Design review of a minibinder against dynein axonemal light chain 1

The target, dynein axonemal light chain 1 or a portion of it: MLYLNFILNNLCELWISYNLIEKLKGIHWMKNLKVLYMSNNLVKDWAEFARLADLPCLVDLVFVGNPLEDKHSAEGTWMAEASKQLPNLKKLDGTPLIKQEEDEGNEES

The starting 70-residue binder: QSEDEDIEQLAGAIARSIRKMFKSGRLSKKEAIELGKQVFEMFASEGSEELRKILEQMKPEFLEKIEQLQ

The predicted pose of the binder on its target:
Amino acid sequence: MLYLNFILNNLCELWISYNLIEKLKGIHWMKNLKVLYMSNNLVKDWAEFARLADLPCLVDLVFVGNPLEDKHSAEGTWMAEASKQLPNLKKLDGTPLIKQEEDEGNEES
Amino acid sequence: QSEDEDIEQLAGAIARSIRKMFKSGRLSKKEAIELGKQVFEMFASEGSEELRKILEQMKPEFLEKIEQLQ
């Protein structure tokens, strides 16, 4: 138990892009994960995306190329909806997120 | 696709990532072995007894590939 927690807790960055991942059950075991690269997988549901909120340290996510992202990017809502689901995120798909409440439609639009 | 297959896909992707980190020098051999074992053990608890058996079969294949790299 104690030994297991120390080793798993050292995994801060995970590269699982270009896989066939549809569901994220079990991702919560990655408690210290700060950076997750999972572009080009098969996640299509907000309920699965919301599982990433169980990762208390996650600040940098690459998710582009999943069906969920593709759909909502086509609607122009991806960045806003994804950042709402993951309010602690600092970077999404390579784009820094400033103040978490800022949208592309801030006072300049 | 069953819930067990989804859990297996994620666990497998993580294990392959760990092996790549070992190959690239980002993880020691000891770290890669321990992390890989933990992934299969932890993900086995998320599904059925049949999934547990599948993941237990994947663990020695993972370990063999780590040993083949050194």

The site ran from Leu4 to Met30 of the target, taking in a strand at Glu13 to Trp15, a short helix at Ile27 to Trp29, and the adjoining loops. The binder's first helix lay along the strand and the loop after it, while its second met the target's Leu4, Ile7, Leu8 and Lys25 to Trp29. All structures and outcomes here were computed, and none was measured. Each round modified the parent, meaning the best design up to that point.

Round 1 made Q9R+M42N. The binder's Gln9, in the first helix, had only grazed the target's Leu20 and Ile21. Met42, in the second, had rested against the target's Leu4, Leu8 and Trp29, with a backbone hydrogen bond to the last. The pair was predicted to favor binding and was carried forward. Arg9 settled against the target's Leu20, while Asn42 kept only the Trp29 contacts. The binder's Phe43 also reached Trp29, as the second helix gave up contacts with the target's Leu4 and Ile7. A better fit around Trp29 may have outweighed those losses, though neither change was tested alone.

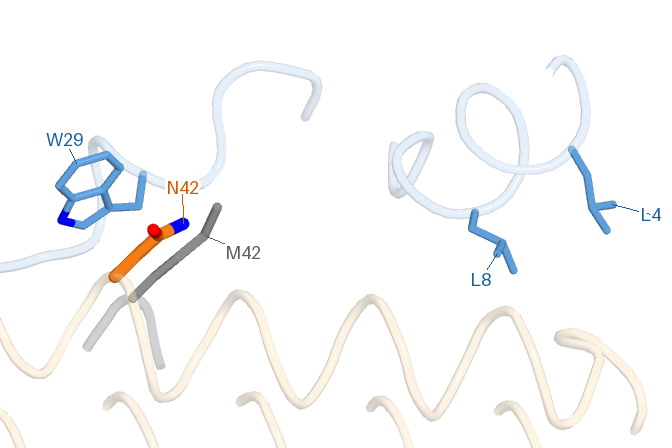
M42N beside the target's Leu4, Leu8 and Trp29, with the old side chain gray, the new one orange and target residues blue. In every panel, a dashed line is a polar contact in that particular model; the discussion ignores those that don't recur across predictions.

Round 2 made I14L+R26E. The binder's Ile14 had touched the target's Leu14 and Met30, and Arg26, in the loop between the helices, had lain against the target's Trp15. The pair was predicted to leave a much poorer binder and was dropped. No reliable bound arrangement emerged. Leucine's different branching may have fitted badly, or the new glutamate may have been repelled by the target's Glu13, a salt-bridge partner of Arg26 in the starting design.

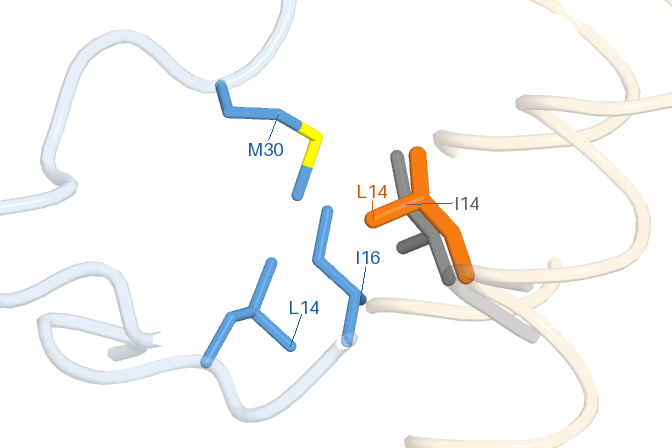
I14L with the target's Leu14, Ile16 and Met30.

Round 3 made E3R+A13S in the first helix. Glu3 had formed a salt bridge with the target's Lys25, and Ala13 had sat against the target's Ile16 and Asn19. Binding probably deteriorated sharply, and the parent stayed. The variant could not be placed with confidence. Arginine would put a positive charge beside that lysine, and serine a hydroxyl against a partly hydrophobic surface, so either could have been responsible.

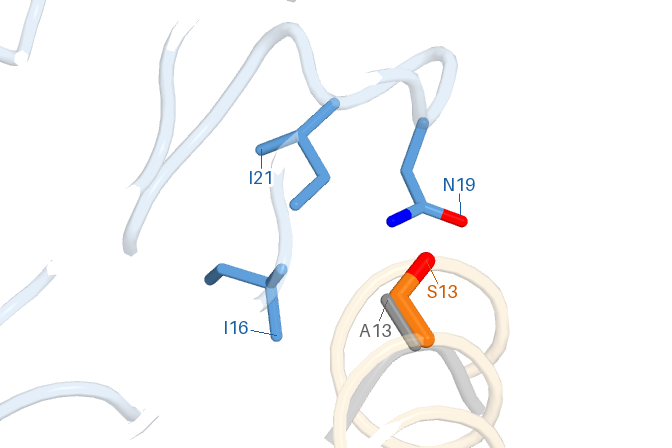
A13S with the target's Ile16, Asn19 and Ile21.

Round 4 made E46Q. In the second helix, Glu46 had touched the target's Gly26, made a backbone hydrogen bond with Lys25 and hydrogen-bonded to Trp29. The target was expected to find this variant a far looser partner, and it was set aside. Gln46 kept only the Lys25 bond, and the binder's Asn42 lost its backbone bond to Trp29. Since glutamine is nearly the same size as glutamate, the carboxylate itself seemed to matter, perhaps as a stronger acceptor for the tryptophan's ring NH.

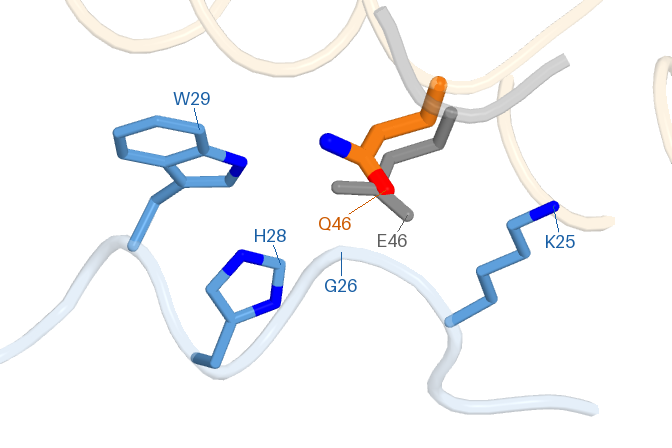
E46Q with the target's Lys25, Gly26, His28 and Trp29.

Round 5 made D6A+K30Q. Asp6, in the first helix, had touched the target's Lys23 and sat near the like charge of Glu22. Lys30, in the second, had touched the target's Leu4. The modelled grip neither tightened nor loosened appreciably, so the parent was retained. Ala6 still met Lys23, while Gln30 had no steady partner. Both positions may be peripheral, or relief of the repulsion may have offset the lost contact.

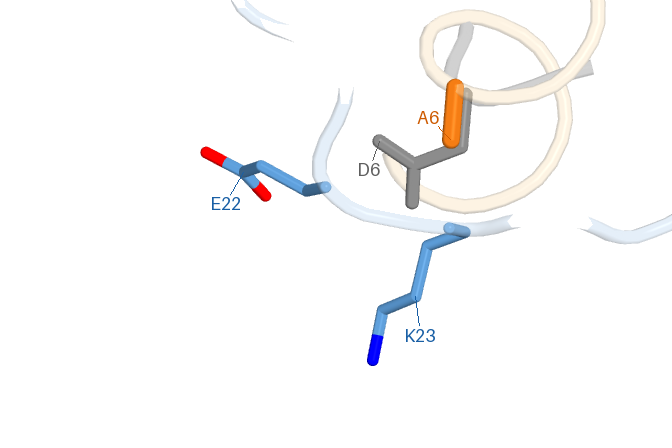
D6A with the target's Glu22 and Lys23.

Round 6 made M21Q, late in the first helix, where Met21 had leaned on the target's Leu11. The change was predicted to be beneficial and entered the parent. Gln21 hydrogen-bonded to the backbone of the target's Glu13 and lay against Trp15. The binder's Ser17 and Lys20 also gained contact with Trp15, and its Gln38 with the target's Leu8. An amide can satisfy exposed backbone groups along a strand in a way methionine cannot, which probably explained the gain.

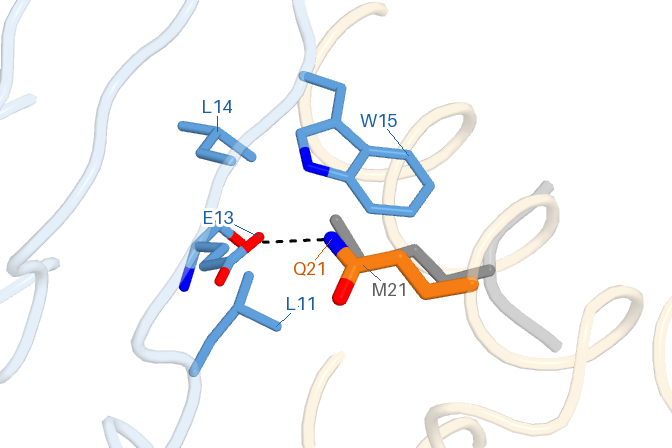
M21Q with the target's Leu11, Glu13, Leu14 and Trp15.

Round 7 made R9Y+E46M. Arg9 had rested on the target's Leu20 and Ile21, and Glu46 had engaged the target's Lys25 to Trp29 stretch, now hydrogen-bonding to His28 as well. The pair was computed to disfavor binding strongly and was discarded. Tyr9 added contact with the target's Asn19 and a hydrogen bond to the Leu20 backbone, but Met46 merely touched Lys25 and Gly26, and several contacts elsewhere vanished. Given round 4, losing the carboxylate was the likelier cause, leaving the worth of Tyr9 unknown.

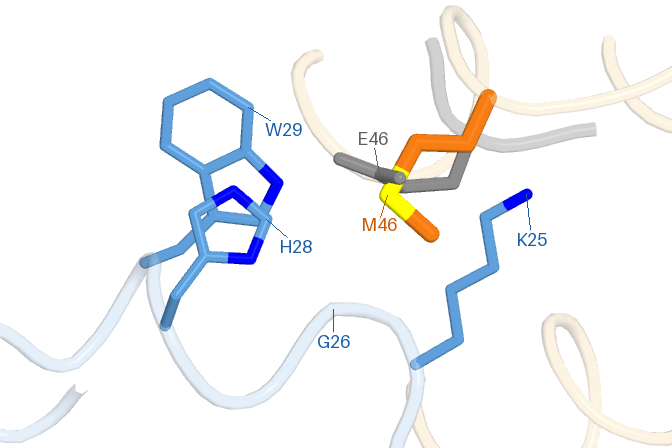
E46M with the target's Lys25, Gly26, His28 and Trp29.

Round 8 made S24L+L35I. Ser24, at the end of the first helix, had scarcely reached the target's Trp15, and Leu35, in the second, had touched the target's Leu8 and Leu11. The pair was predicted to give a better binder and became the parent. Leu24 lay against Trp15, while Ile35 met the target's Asn10 and Leu11. The binder's Glu46 gained packing against the target's Lys25, and its Gln38 lost Leu8. Covering more of the tryptophan ring with a hydrophobic side chain plausibly helped, but the credit could not be divided.

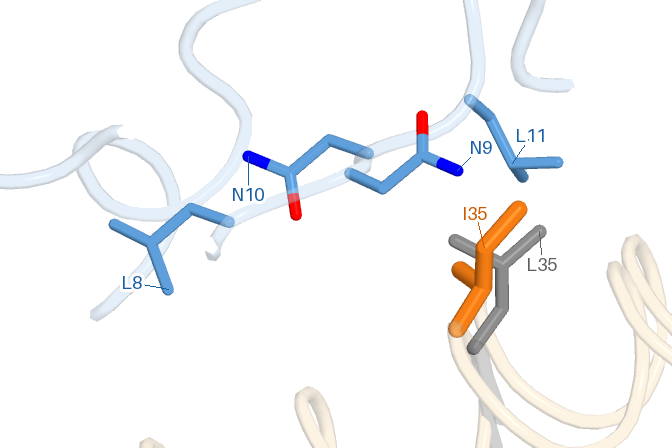
L35I with the target's Leu8, Asn9, Asn10 and Leu11.

Round 9 made A13I+F43H. Ala13 had faced the target's Ile16 and Asn19, and Phe43, in the second helix, had covered the target's Gly26 and Trp29. Predicted binding deteriorated greatly, and neither change was kept. Ile13 reached the target's Ile21, but the binder's Arg9 lost that contact, Arg16 lost its hydrogen bond to Asn19, and Ser17 lost its packing on Trp15. His43 kept only Gly26. Extra bulk may have pushed the first helix away, while the smaller, more polar ring no longer covered Trp29.

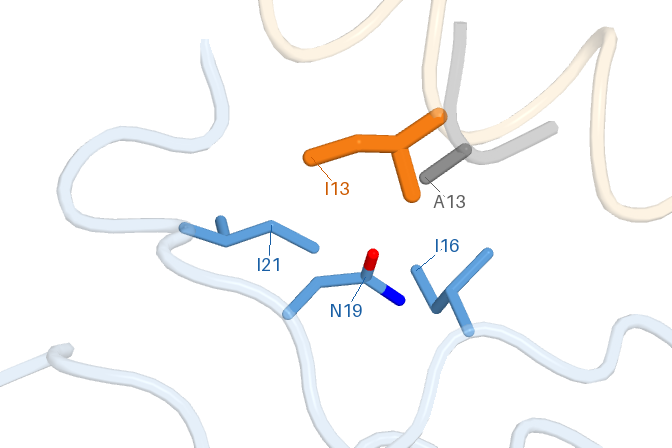
A13I with the target's Ile16, Asn19 and Ile21.

Round 10 made A13I+E46Y, replacing the same alanine and the glutamate bonded to the target's Lys25 and Trp29. The target was expected to find this a much looser partner, so the parent stood. Tyr46 touched the target's Gly26 and hydrogen-bonded to His28, but made neither of the old bonds. Ile13 again reached the target's Ile21, while the binder's Arg9 and Arg16 lost their contacts with that loop. The repeat suggested crowding by isoleucine, although losing Glu46 might alone have explained the outcome.

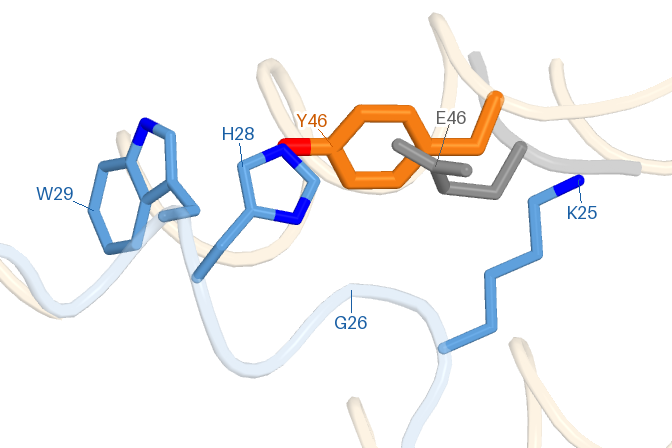
E46Y with the target's Lys25, Gly26, His28 and Trp29.

Round 11 made L10F in the first helix, where Leu10 had nestled against the target's Leu24 and Ile27. The modelled grip loosened, and the change was dropped. Phe10 kept both contacts and added the target's Ile16, Ile21 and Lys25, while the binder's Arg9 lost Ile21. The wider contact did not account for the result, and the rigid ring may simply have fitted less comfortably than leucine.

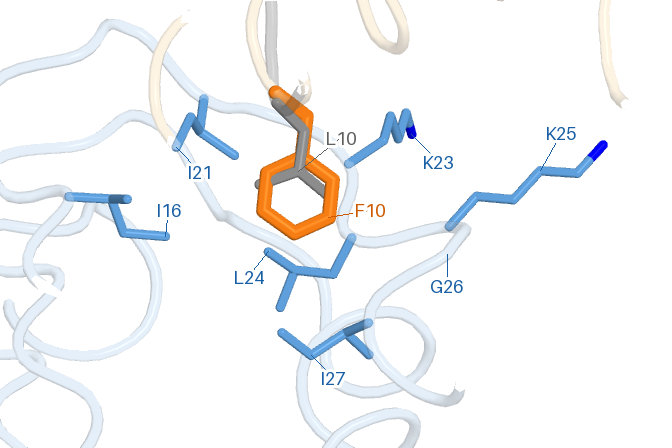
L10F with the target's Ile16, Ile21, Leu24, Lys25 and Ile27.

Round 12 made E3Q+S45Y. Glu3 had paired with the target's Lys25, and Ser45, in the second helix, had just brushed the target's Trp29. The pair was predicted to be about neutral and was not adopted. Gln3 still touched Lys25 without the salt bridge, Tyr45 found no lasting contact, and the binder's Glu46 gained a hydrogen bond to the target's His28. The salt bridge therefore looked dispensable, at least in this combination.

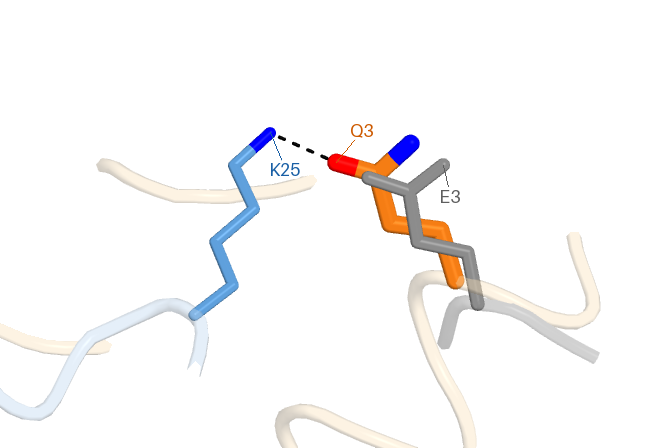
E3Q with the target's Lys25.

Round 13 made A13P+R16A. Ala13 had touched the target's Ile16 and Asn19, and Arg16, one turn along, had hydrogen-bonded to the same asparagine. The pair was computed to disfavor binding and was left out. Pro13 added the target's Ile21, while Ala16 made no steady contact. The binder's Arg9 traded Ile21 for a salt bridge with Glu22, and the second helix gained packing on the target's Trp29 and Met30. These gains apparently did not offset the lost hydrogen bond or the strain proline tends to put on a helix.

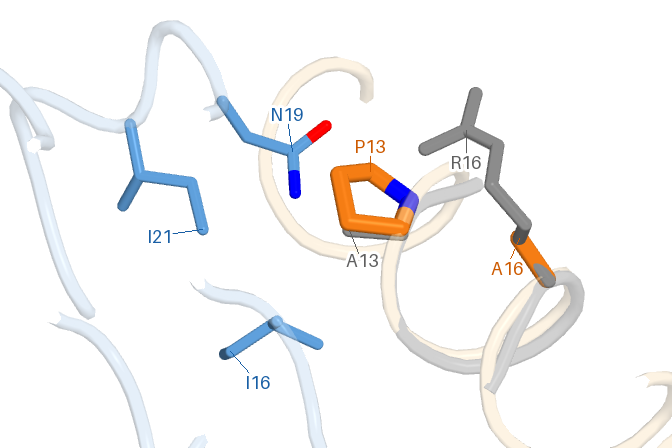
A13P+R16A with the target's Ile16, Asn19 and Ile21.

Round 14 made A13L+N42V. Ala13 had lain against the target's Ile16 and Asn19, and Asn42 against the target's Trp29. The predicted result was a far poorer binder, and the parent was kept. There was no trustworthy complex to inspect. Leucine may have crowded position 13, and valine, which suits helices poorly, may have disturbed the fit at Trp29.

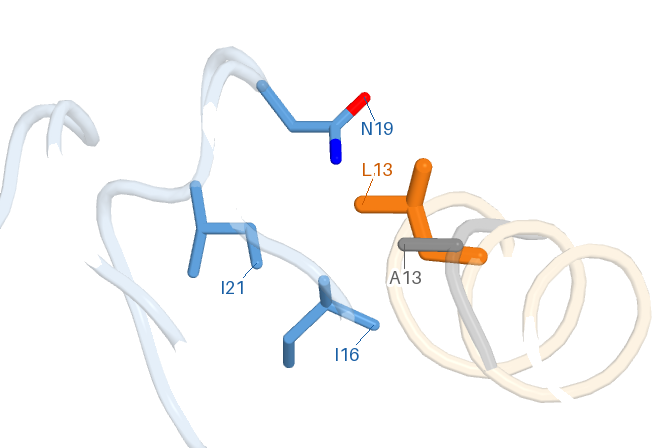
A13L with the target's Ile16, Asn19 and Ile21.

Round 15 made R9Q+Q21W. Arg9 had covered the target's Leu20 and Ile21, and Gln21 had bonded to the target's Glu13 backbone while touching Trp15. Binding probably deteriorated severely, and the pair was rejected. The binder's placement was too uncertain to read contacts. Because the starting design had docked with Gln9, suspicion fell mainly on the bulky tryptophan replacing the amide.

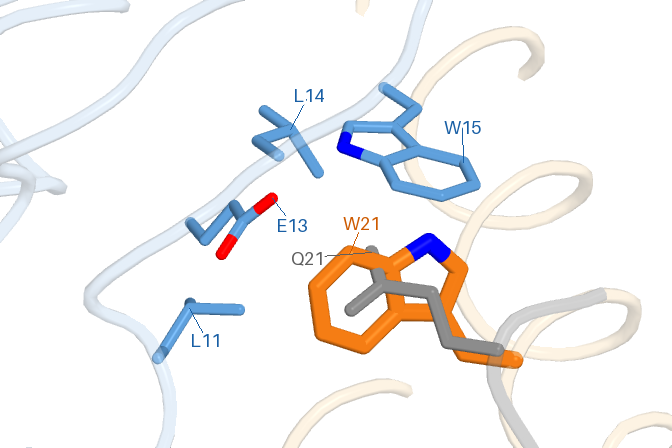
Q21W with the target's Leu11, Glu13, Leu14 and Trp15.

Round 16 made F43Y+E46P. Phe43 had lain against the target's Gly26 and Trp29, and Glu46 had bonded to the target's Lys25 and Trp29. The target was expected to find the variant a far looser partner, and the parent remained. No dependable binding mode was found. Proline removed the carboxylate and could distort the helix, so little could be concluded about tyrosine.

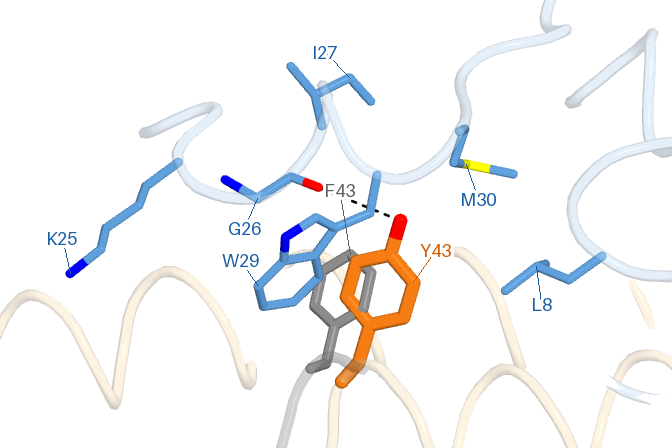
F43Y with the target's Leu8, Gly26, Ile27, Trp29 and Met30.

The best design came from round 8 and carried Q9R+M21Q+S24L+L35I+M42N. It had a confidently modelled interface and was predicted to bind far better than the start.

Its sequence: QSEDEDIERLAGAIARSIRKQFKLGRLSKKEAIEIGKQVFENFASEGSEELRKILEQMKPEFLEKIEQLQ

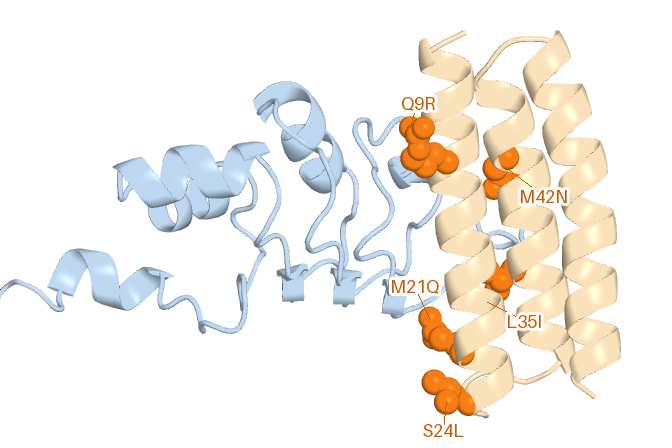
The final complex, with the target pale blue, the binder pale orange and side chains that differ from the start as orange spheres.

The predictions favored a binder that engaged both of the site's tryptophans. At the target's Trp29, they favored glutamate at binder position 46, supported by Phe43 and Asn42. Every variant lacking that glutamate fared far worse. At the target's Trp15, they favored glutamine at position 21 bonding to the neighboring strand backbone, with the binder's Ser17, Lys20, Leu24 and Arg26 around the ring and its Ile35 on the target's nearby Leu11.

Between these anchors, the predictions favored aliphatic side chains of modest size, namely the binder's Leu10, Ala13 and Ile14, with its Arg9 and Arg16 meeting the target's Asn19 to Ile21 loop. Every replacement of Ala13 fared worse, though always alongside another change. Binder positions 3, 6, 30 and 45 looked more tolerant. The clearest things to avoid were removing the carboxylate at 46 and putting phenylalanine at 10. Paired changes argued less firmly against bulk at 13 or 21, prolines in the helices, and charge reversals facing the target's Glu13 or Lys25.